The site on this IclR family transcriptional regulator from Lactobacillales poses a problem of mixed chemistry. Prolines, aromatic rings and branched aliphatic side chains lie among acidic and basic groups, so a binder has to cover nonpolar surface without leaving nearby charges buried and unpaired. Structures and binding outcomes here are all computed, and none is measured.

Target sequence: MQIEDEIYAISYKILKYQPSPLNEQQLIKVAKPYMQEFSQKTGETINLSILYRDEIYIIHSESGESYMLQSSLTPVTDLYCSSMGKIFLSEMAADELEKYYQKPLFKRTINTIIHYPDFCEEQQKIKQNHIAYDHEEYEYGLTCMATGLYQNGQLIAALGCSGPTTRLGFKSLAQLEENLKKTAETINQLLEV

The starting design, a 63-residue minibinder: SKADYARDKNAKFVDLLIEKIRMIQNSDQAGSPDGIEKTGELRVKLAKYTRIVAQYDAAKAAQ

In silico complex, binder last:
């Protein structure tokens, strides 16, 4: 257990105030310093998102280099076409997941996964690797990766890194993935009582 | 269209920001330092995204 009273109190408070704007603010306060370290170390943008009404909502962002010309992620994004959304989809019960894919989903690129069986294969990779990728599925030229933030075994948020496909490749996807997972692991430890 | 998609998603974000402000205002934390800080942050975002939605609407009306 954390021995620092301030950190411990923040983690415990977040547990008591699940889904409220003030609990959301406490999550951001815990996550922000480590999101800043990620952004400063990698030069890439990192986003914190939550699930609400079958969509992801970006509640905090730390900017790296400018990606406005190569990224058009909206502050609310569908689940099927985003790496952070795939993290939440991967945790859905099988019947809810199948029902989600029965909706008319727009194929945004040739890579967008819009069919339940194809996502089931993706889901297995996400569960095995603890990382979800958006391989130019939201927009051509944009690559994103994401991992979950957990409290008491429950997925409560997703942490995502996005940028131009070529730039992320030059920085090594494996290194970015490792840094993202370490950032999430640190935040998760602070979220546990 | 991509513009219609983006407009609709930004409008949903506006709705969420309004809802969050109302939730704080209806809570016993409305006057607390945390409540005041979060409300101020949400209002800055609300102004920003309201303007973004208006820009999409103006562009569509000009077609």
């Amino acid at each position: 257990m954390q021995i620092e009273d301030e950190i411990y109190a923040i983690s415990y408070k977040i547990l008591k105030y699940q889904p409220s704007p003030l609990n959301e603010q406490q999550l951001i306060k815990v996550a922000k310093p480590y999101m800043q370290e990620f952004s400063q170390k990698t030069g890439e943008t990192i986003n914190l998102s939550i699930l609400y009404r079958d969509e992801i909502y970006i509640i905090h962002s730390e900017s790296g280099e400018s990606y406005m010309l190569q990224s058009s992620l909206t502050p609310v994004t569908d689940l099927y076409c985003s790496s952070m959304g795939k993290i939440f989809l991967s945790e859905m019960a099988a019947d809810e997941l199948e029902k989600y894919y029965q909706k008319p989903l727009f194929k945004r690129t040739i890579n967008t996964i819009i069919h339940y069986p194809d996502f089931c294969e993706e889901q297995q990779k996400i569960k095995q690797n603890h990382i979800a990728y958006d391989h130019e599925e939201y927009e051509y030229g944009l690559t994103c990766m994401a991992t979950g933030l957990y409290q008491n075994g429950q997925l409560i948020a997703a942490l995502g890194c996005s940028g131009p496909t070529t730039r992320l490749g030059f920085k090594s996807l494996a290194q970015l993935e490792e840094n993202l997972k370490k950032t999430a692991e640190t935040i998760n430890q602070l979220l546990e009582v | 269209s991509k513009a219609d998609y983006a407009r609709d998603k930004n409008a949903k974000f506006v709705d969420l920001l309004i809802e969050k402000i109302r939730m704080i205002q209806n809570s016993d934390q409305a006057g607390s330092p945390d409540g005041i800080e979060k409300t101020g942050e949400l209002r800055v975002k609300l102004a920003k995204y309201t303007r973004i939605v208006a820009q999409y609407d103006a562009a569509k009306a000009a077609q």

The binder's helix 1 runs from the target's Asp78 loop, across the strands bearing Tyr52 and Tyr57, to Pro21. Helix 2 mainly faces the target helix running from Pro21 to Lys29. Each trial alters the incumbent, the best design so far, and is compared with it.

## Trial 1: positions 34 and 45

Combining p.Asp34Met and p.Lys45Tyr, both in helix 2, gives a poorer predicted binder. Asp34 forms a salt bridge with the target's Lys29, which methionine trades for packing against target Leu22. Lys45 hydrogen-bonds to the backbone of target Ile59, whereas tyrosine finds no lasting partner. The binder's Phe13 also leaves target Tyr57, and its Lys38 loses a salt bridge to target Glu24. Lost polar pairing may contribute, but the two substitutions cannot be separated.

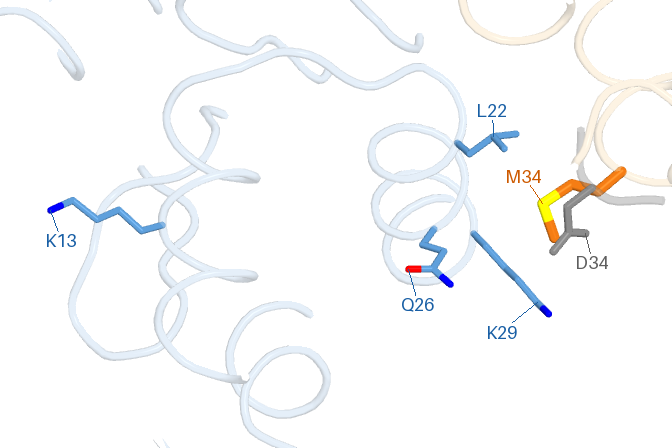
The p.Asp34Met site with target Leu22, Gln26 and Lys29; in close-ups the old side chain is gray, the new one orange and target residues blue. Dashes in these pictures mark polar contacts in a single prediction; the description keeps to bonds found in a majority of the models.

## Trial 2: positions 13 and 37

With p.Phe13Leu in helix 1 and p.Glu37Gln in helix 2, the design is a much poorer predicted binder. In the incumbent, Phe13 lies against the target's Tyr57, Pro75 and Val76, and Glu37 pairs with target Lys29. The variant cannot be placed reliably, so its contacts are unknown. The shorter reach of leucine, the missing charge of glutamine, or both could be responsible.

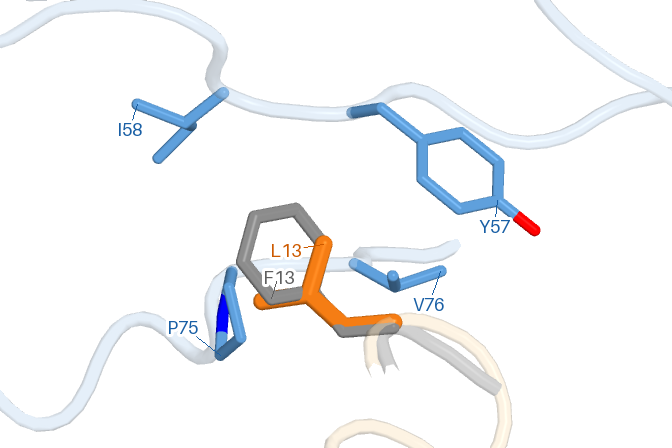
The p.Phe13Leu variant laid onto the earlier pose, with target Tyr57, Pro75 and Val76.

## Trial 3: positions 23 and 49

The pair p.Met23Phe (helix 1) and p.Tyr49Leu (helix 2) yields a far poorer predicted binder. Both original side chains rest on target prolines, Met23 on Pro21 and Tyr49 on Pro75. No dependable binding mode emerges for the variant. Both replacements are nonpolar, so shape may matter: one stiffens a flexible chain, and the other removes a flat ring well suited to proline.

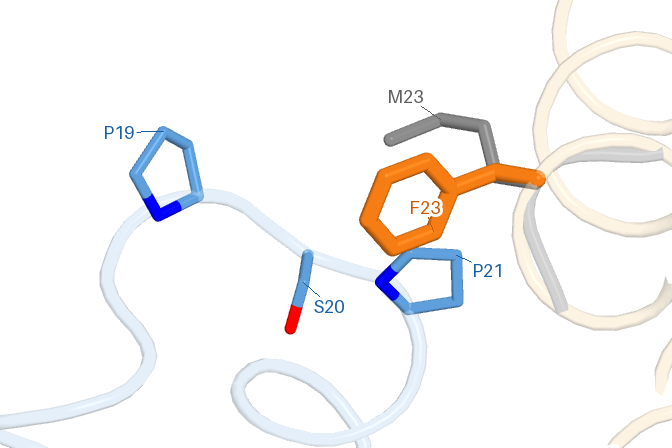
The p.Met23Phe variant overlaid on the earlier pose, with target Pro19, Ser20 and Pro21.

## Trial 4: positions 20 and 45

Introducing p.Lys20Ile in helix 1 with p.Lys45Met in helix 2 makes a much poorer predicted binder. Lys20 lies against the target's Pro21 and Glu24 and forms a salt bridge with the latter, while Lys45 bonds to the target Ile59 backbone. Neither replacement can make those polar interactions, and the variant's position is uncertain. Leaving the acid short of a partner is a plausible, unisolated cause.

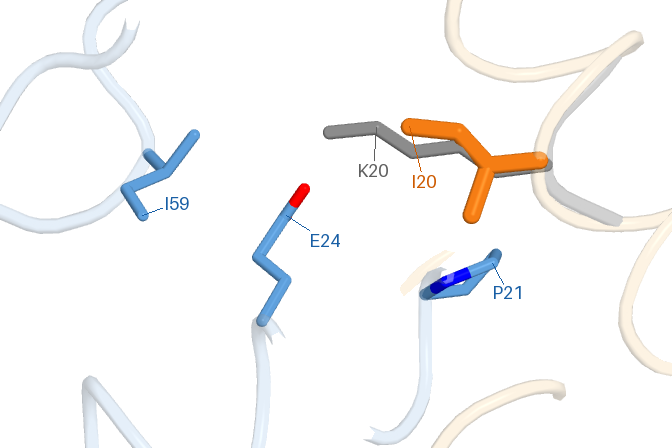
The p.Lys20Ile variant superposed on the earlier pose, with target Pro21, Glu24 and Ile59.

## Trial 5: position 45

On its own, p.Lys45Leu in helix 2 produces a better predicted binder. Leucine gives up the hydrogen bond to the target's Ile59 backbone and makes no persistent contact, and the binder's Lys38 loses its salt bridge to target Glu24. The contacts do not explain the gain. Both interactions are evidently dispensable here, which suggests their loss alone does not account for trial 1. This variant becomes the incumbent.

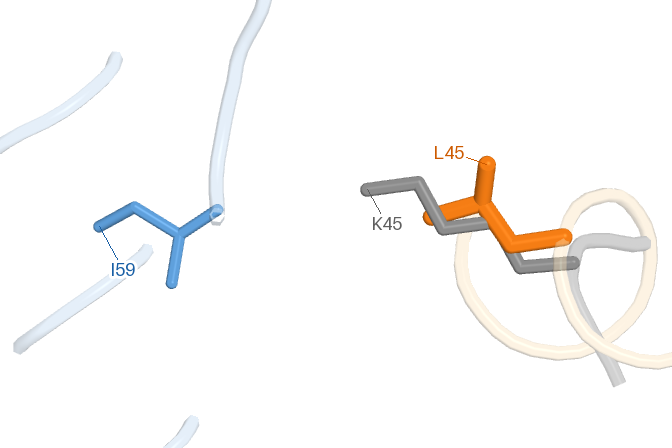
The p.Lys45Leu substitution beside target Ile59.

## Trial 6: positions 16 and 24

A far poorer predicted binder results from p.Leu16Gln with p.Ile24Met, both in helix 1. The incumbent's Leu16 sits against the target's Pro19, Tyr52 and Tyr57, and its Ile24 touches target Pro21. The variant has no trustworthy placement. An amide on that largely nonpolar patch could be costly to strip of water, although the methionine may contribute too.

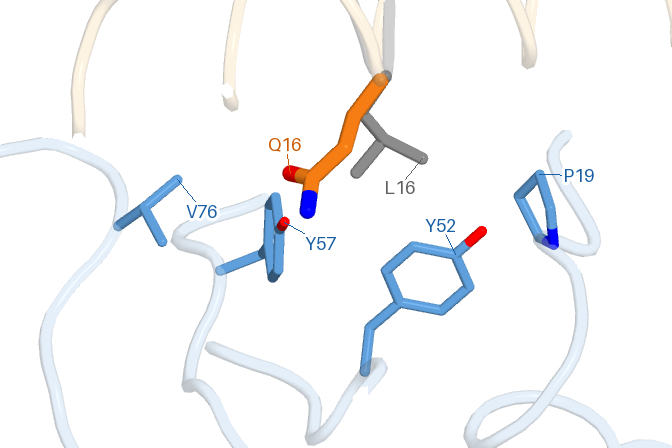
The p.Leu16Gln variant laid onto the earlier pose, with target Pro19, Tyr52 and Tyr57.

## Trial 7: position 20

The helix 1 substitution p.Lys20Pro leaves a much poorer predicted binder. Lys20 now lies along target Pro19 and Pro21 while pairing with target Glu24; with proline, the complex is not reliably resolved. Proline removes both reach and charge, as isoleucine does in trial 4, and lacks the backbone NH that a helix uses. The loss may therefore involve the fold as well as the interface.

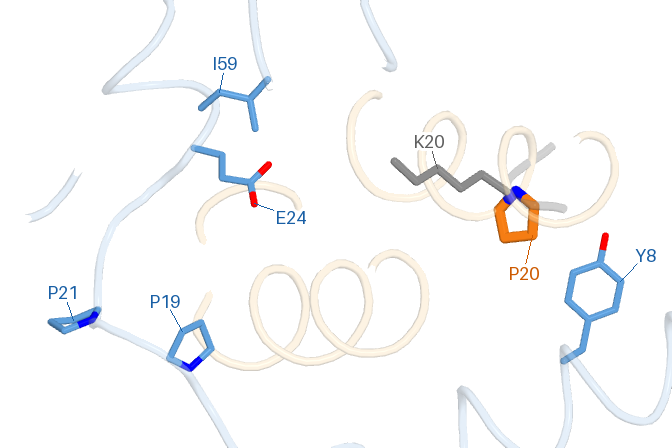
The p.Lys20Pro substitution with target Pro19, Pro21 and Glu24.

## Trial 8: position 5

Near the start of helix 1, p.Tyr5Glu gives a far poorer predicted binder. Tyr5 hydrogen-bonds to the side chain and backbone of target Asp78 and nestles against that residue and target Arg108 and Tyr138. Glutamate pairs with Arg108 but brings negative charge close to Asp78. Further along, binder Asn10 and Phe13 lose target Pro75 and Tyr57, respectively, while binder Glu19 gains a salt bridge to target Arg53. The new ion pairs apparently cannot make up for the tyrosine.

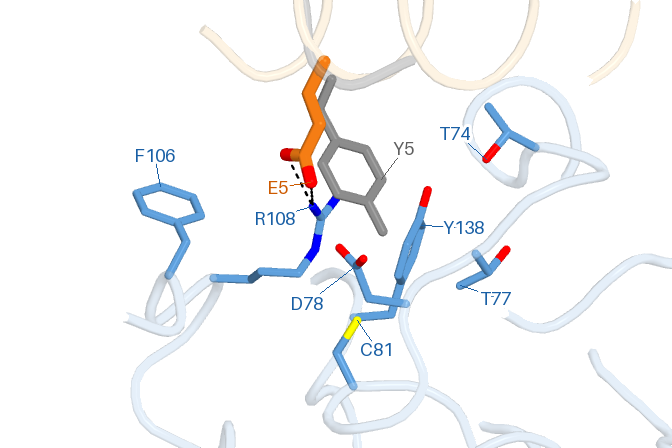
The p.Tyr5Glu substitution with target Asp78, Arg108 and Tyr138.

## Trial 9: position 13

Tried alone, p.Phe13Leu again makes a much poorer predicted binder. Leucine keeps the target's Pro75 and Val76 but no longer meets its Tyr57. The binder's Leu16, Glu19 and Lys20 all come away from target Pro19, although Glu19 picks up target Arg53. Leucine seems too short to span this patch. It could suffice to explain trial 2, leaving the effect of p.Glu37Gln unknown.

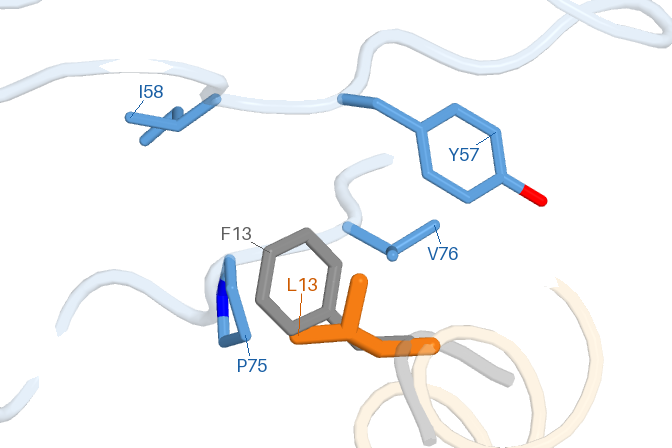
The p.Phe13Leu substitution with target Tyr57, Pro75 and Val76.

## Trial 10: position 5

Removing just a hydroxyl with p.Tyr5Phe creates a far poorer predicted binder. Phenylalanine cannot hydrogen-bond to target Asp78, and its ring holds no stable contact, even with target Arg108 or Tyr138. The binder's Leu16, Glu19 and Lys20 also lose target Pro19. The hydroxyl probably fixes the ring in place and helps seat the whole helix.

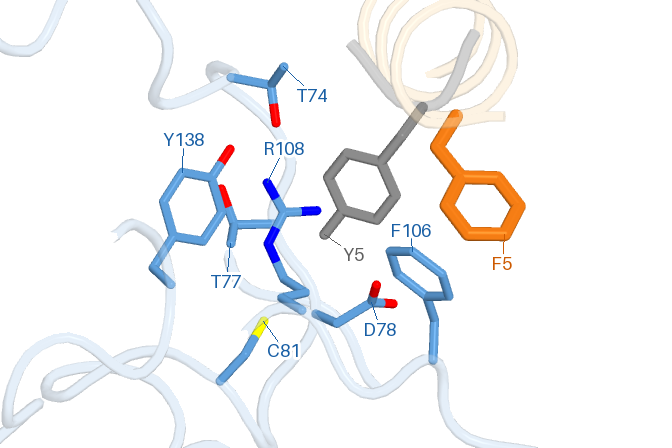
The p.Tyr5Phe substitution with target Asp78, Arg108 and Tyr138.

## Trial 11: position 5

With p.Tyr5Asp, the design is a poorer predicted binder. Aspartate replaces tyrosine's hydrogen bonds and packing with a like charge near target Asp78. Binder Asn10 leaves target Pro75 and binder Glu19 loses its hydrogen bond to target Tyr52, while binder Lys2 finds target Phe106. All the replacements at position 5 lack the phenol, the likely common cause; why aspartate costs least is unclear.

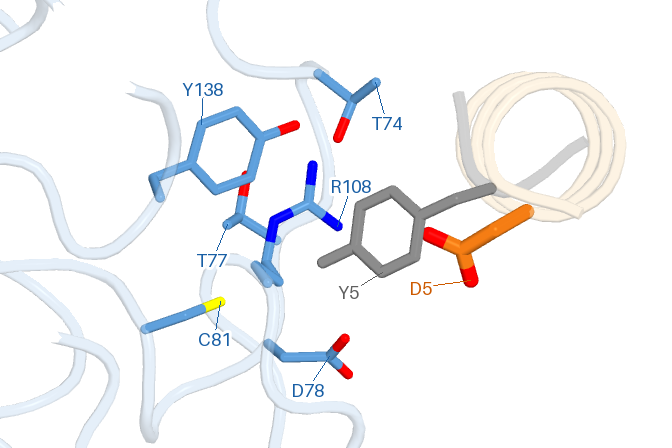
The p.Tyr5Asp substitution with target Asp78, Arg108 and Tyr138.

## Trial 12: position 9

Reversing a helix 1 charge with p.Lys9Glu yields a much poorer predicted binder. Lys9 bridges the target's Glu55 and Asp78, and lies against target Thr74 and Val76. The glutamate variant finds no convincing orientation. A carboxylate between these acids would be expected to turn attraction into repulsion.

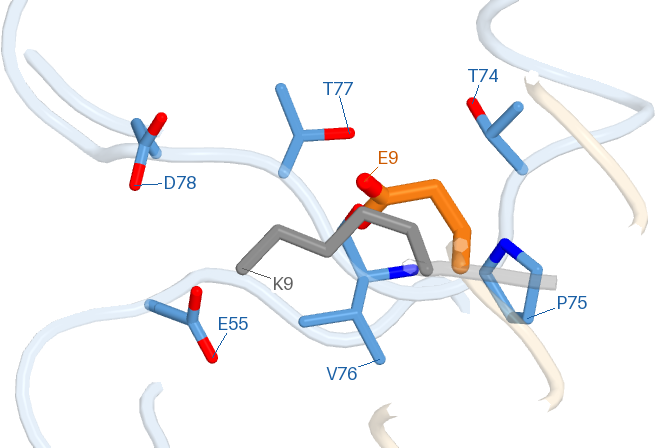
The p.Lys9Glu substitution with target Glu55, Thr74, Val76 and Asp78.

## Trial 13: position 13

The substitution p.Phe13Arg gives a far poorer predicted binder. Phenylalanine covers the target's Tyr57, Pro75 and Val76, whereas the arginine variant cannot be positioned with any certainty. Arginine has ample length, but its charge is probably ill suited to this patch. Together with leucine, it suggests a need for both reach and nonpolar character.

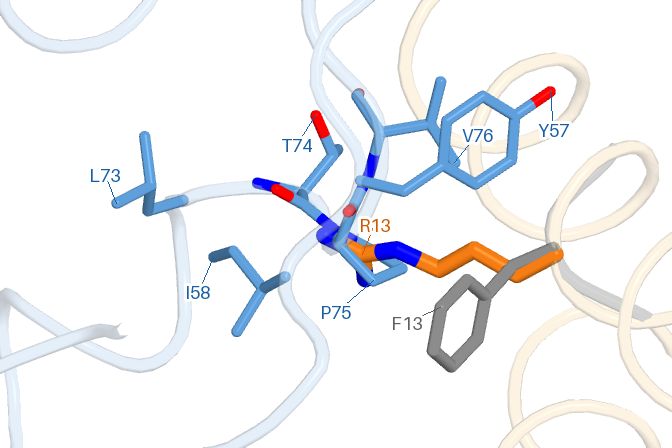
The p.Phe13Arg variant overlaid on the earlier pose, with target Tyr57, Pro75 and Val76.

## Trial 14: position 16

A better predicted binder comes from p.Leu16Phe in helix 1. The ring retains leucine's contacts with target Tyr52 and Tyr57, gives up target Pro19, and reaches target Ile50 and Ile59. Binder Lys12 gains target Val76, while binder Glu19 and Lys20 leave Pro19 and Glu19 loses its bond to Tyr52. Fuller coverage of the hydrophobic strand surface probably outweighs these losses. Phe16 joins Leu45 in the incumbent.

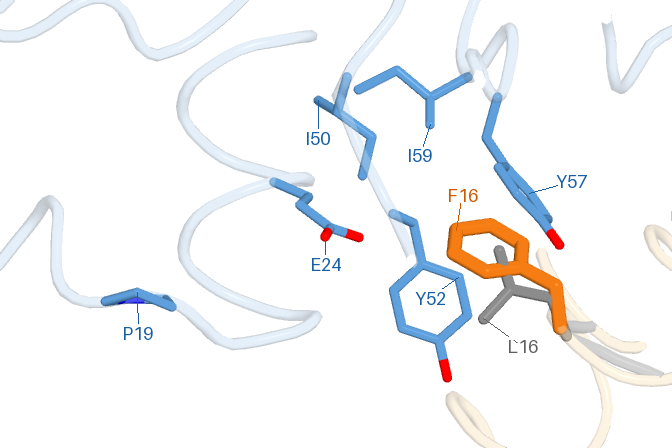
The p.Leu16Phe substitution with target Ile50, Tyr52, Tyr57 and Ile59.

## Trial 15: positions 13 and 38

Together, p.Phe13Met in helix 1 and p.Lys38Tyr in helix 2 make a better predicted binder. Methionine preserves phenylalanine's contacts with target Tyr57, Pro75 and Val76, consistent with a need for nonpolar reach. Lys38 touches target Leu22 and Gln25; tyrosine keeps them and adds target Pro21 and Ile28. The backbone of binder Asp34 also gains a hydrogen bond to Gln25. Neither substitution can be credited alone, and both are carried forward.

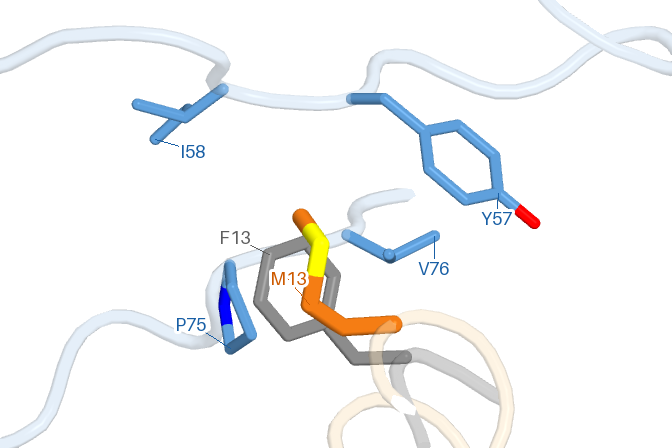
The p.Phe13Met substitution with target Tyr57, Pro75 and Val76.

## Trial 16: position 38

With p.Tyr38Arg in helix 2, the design is about as good a predicted binder as the incumbent. Arginine keeps the target's Leu22 and Gln25 but not its Pro21 or Ile28. Binder Ile24 gains Leu22, and binder Lys20 loses Pro21. Tyrosine's extra packing thus appears inessential, which cautions against crediting it for trial 15. The incumbent keeps Tyr38.

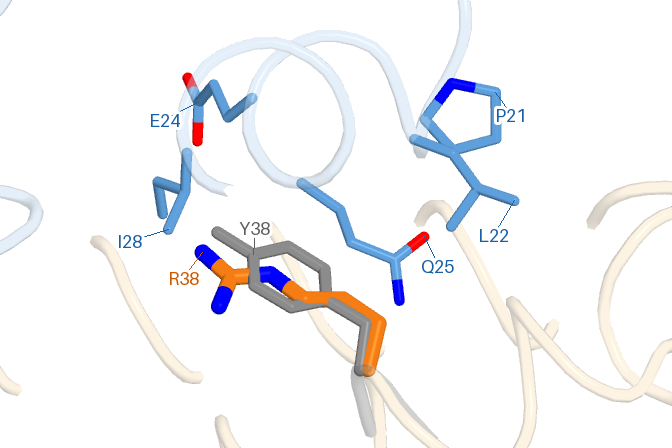
The p.Tyr38Arg substitution with target Pro21, Leu22, Gln25 and Ile28.

## What the target asks of a binder

The best design overall comes from trial 15 and carries p.Phe13Met, p.Leu16Phe, p.Lys38Tyr and p.Lys45Leu. It is a far better predicted binder than the starting design, with a confidently modelled interface that again includes the hydrogen bond from binder Glu19 to target Tyr52.

Final sequence: SKADYARDKNAKMVDFLIEKIRMIQNSDQAGSPDGIEYTGELRVLLAKYTRIVAQYDAAKAAQ

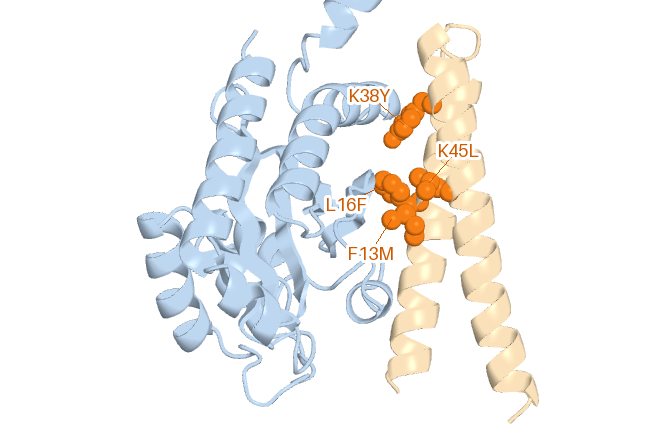
The final complex, with the target pale blue, the binder pale orange and side chains that differ from the start as orange spheres.

The predictions favor a helix 1 that combines precise polar contacts with a nonpolar center. They favor tyrosine at binder position 5, bonding to target Asp78, and lysine at 9, between target Glu55 and Asp78. Position 13 suits an uncharged side chain, such as phenylalanine or methionine, that spans target Tyr57, Pro75 and Val76. At 16, phenylalanine is preferred to leucine and reaches target Ile50 and Ile59. Lys20 is worth keeping beside target Glu24, though that evidence is less clean.

On helix 2, tyrosine and arginine serve about equally at 38, and leucine is favored over lysine at 45 despite making no lasting contact. The binder's acids facing target Lys29, and its Met23, Ile24 and Tyr49 on the target's prolines, remain in the model but are never tested singly. The predictions argue against acids at 5 or 9, removal of the Tyr5 hydroxyl, leucine or arginine at 13, and proline at 20.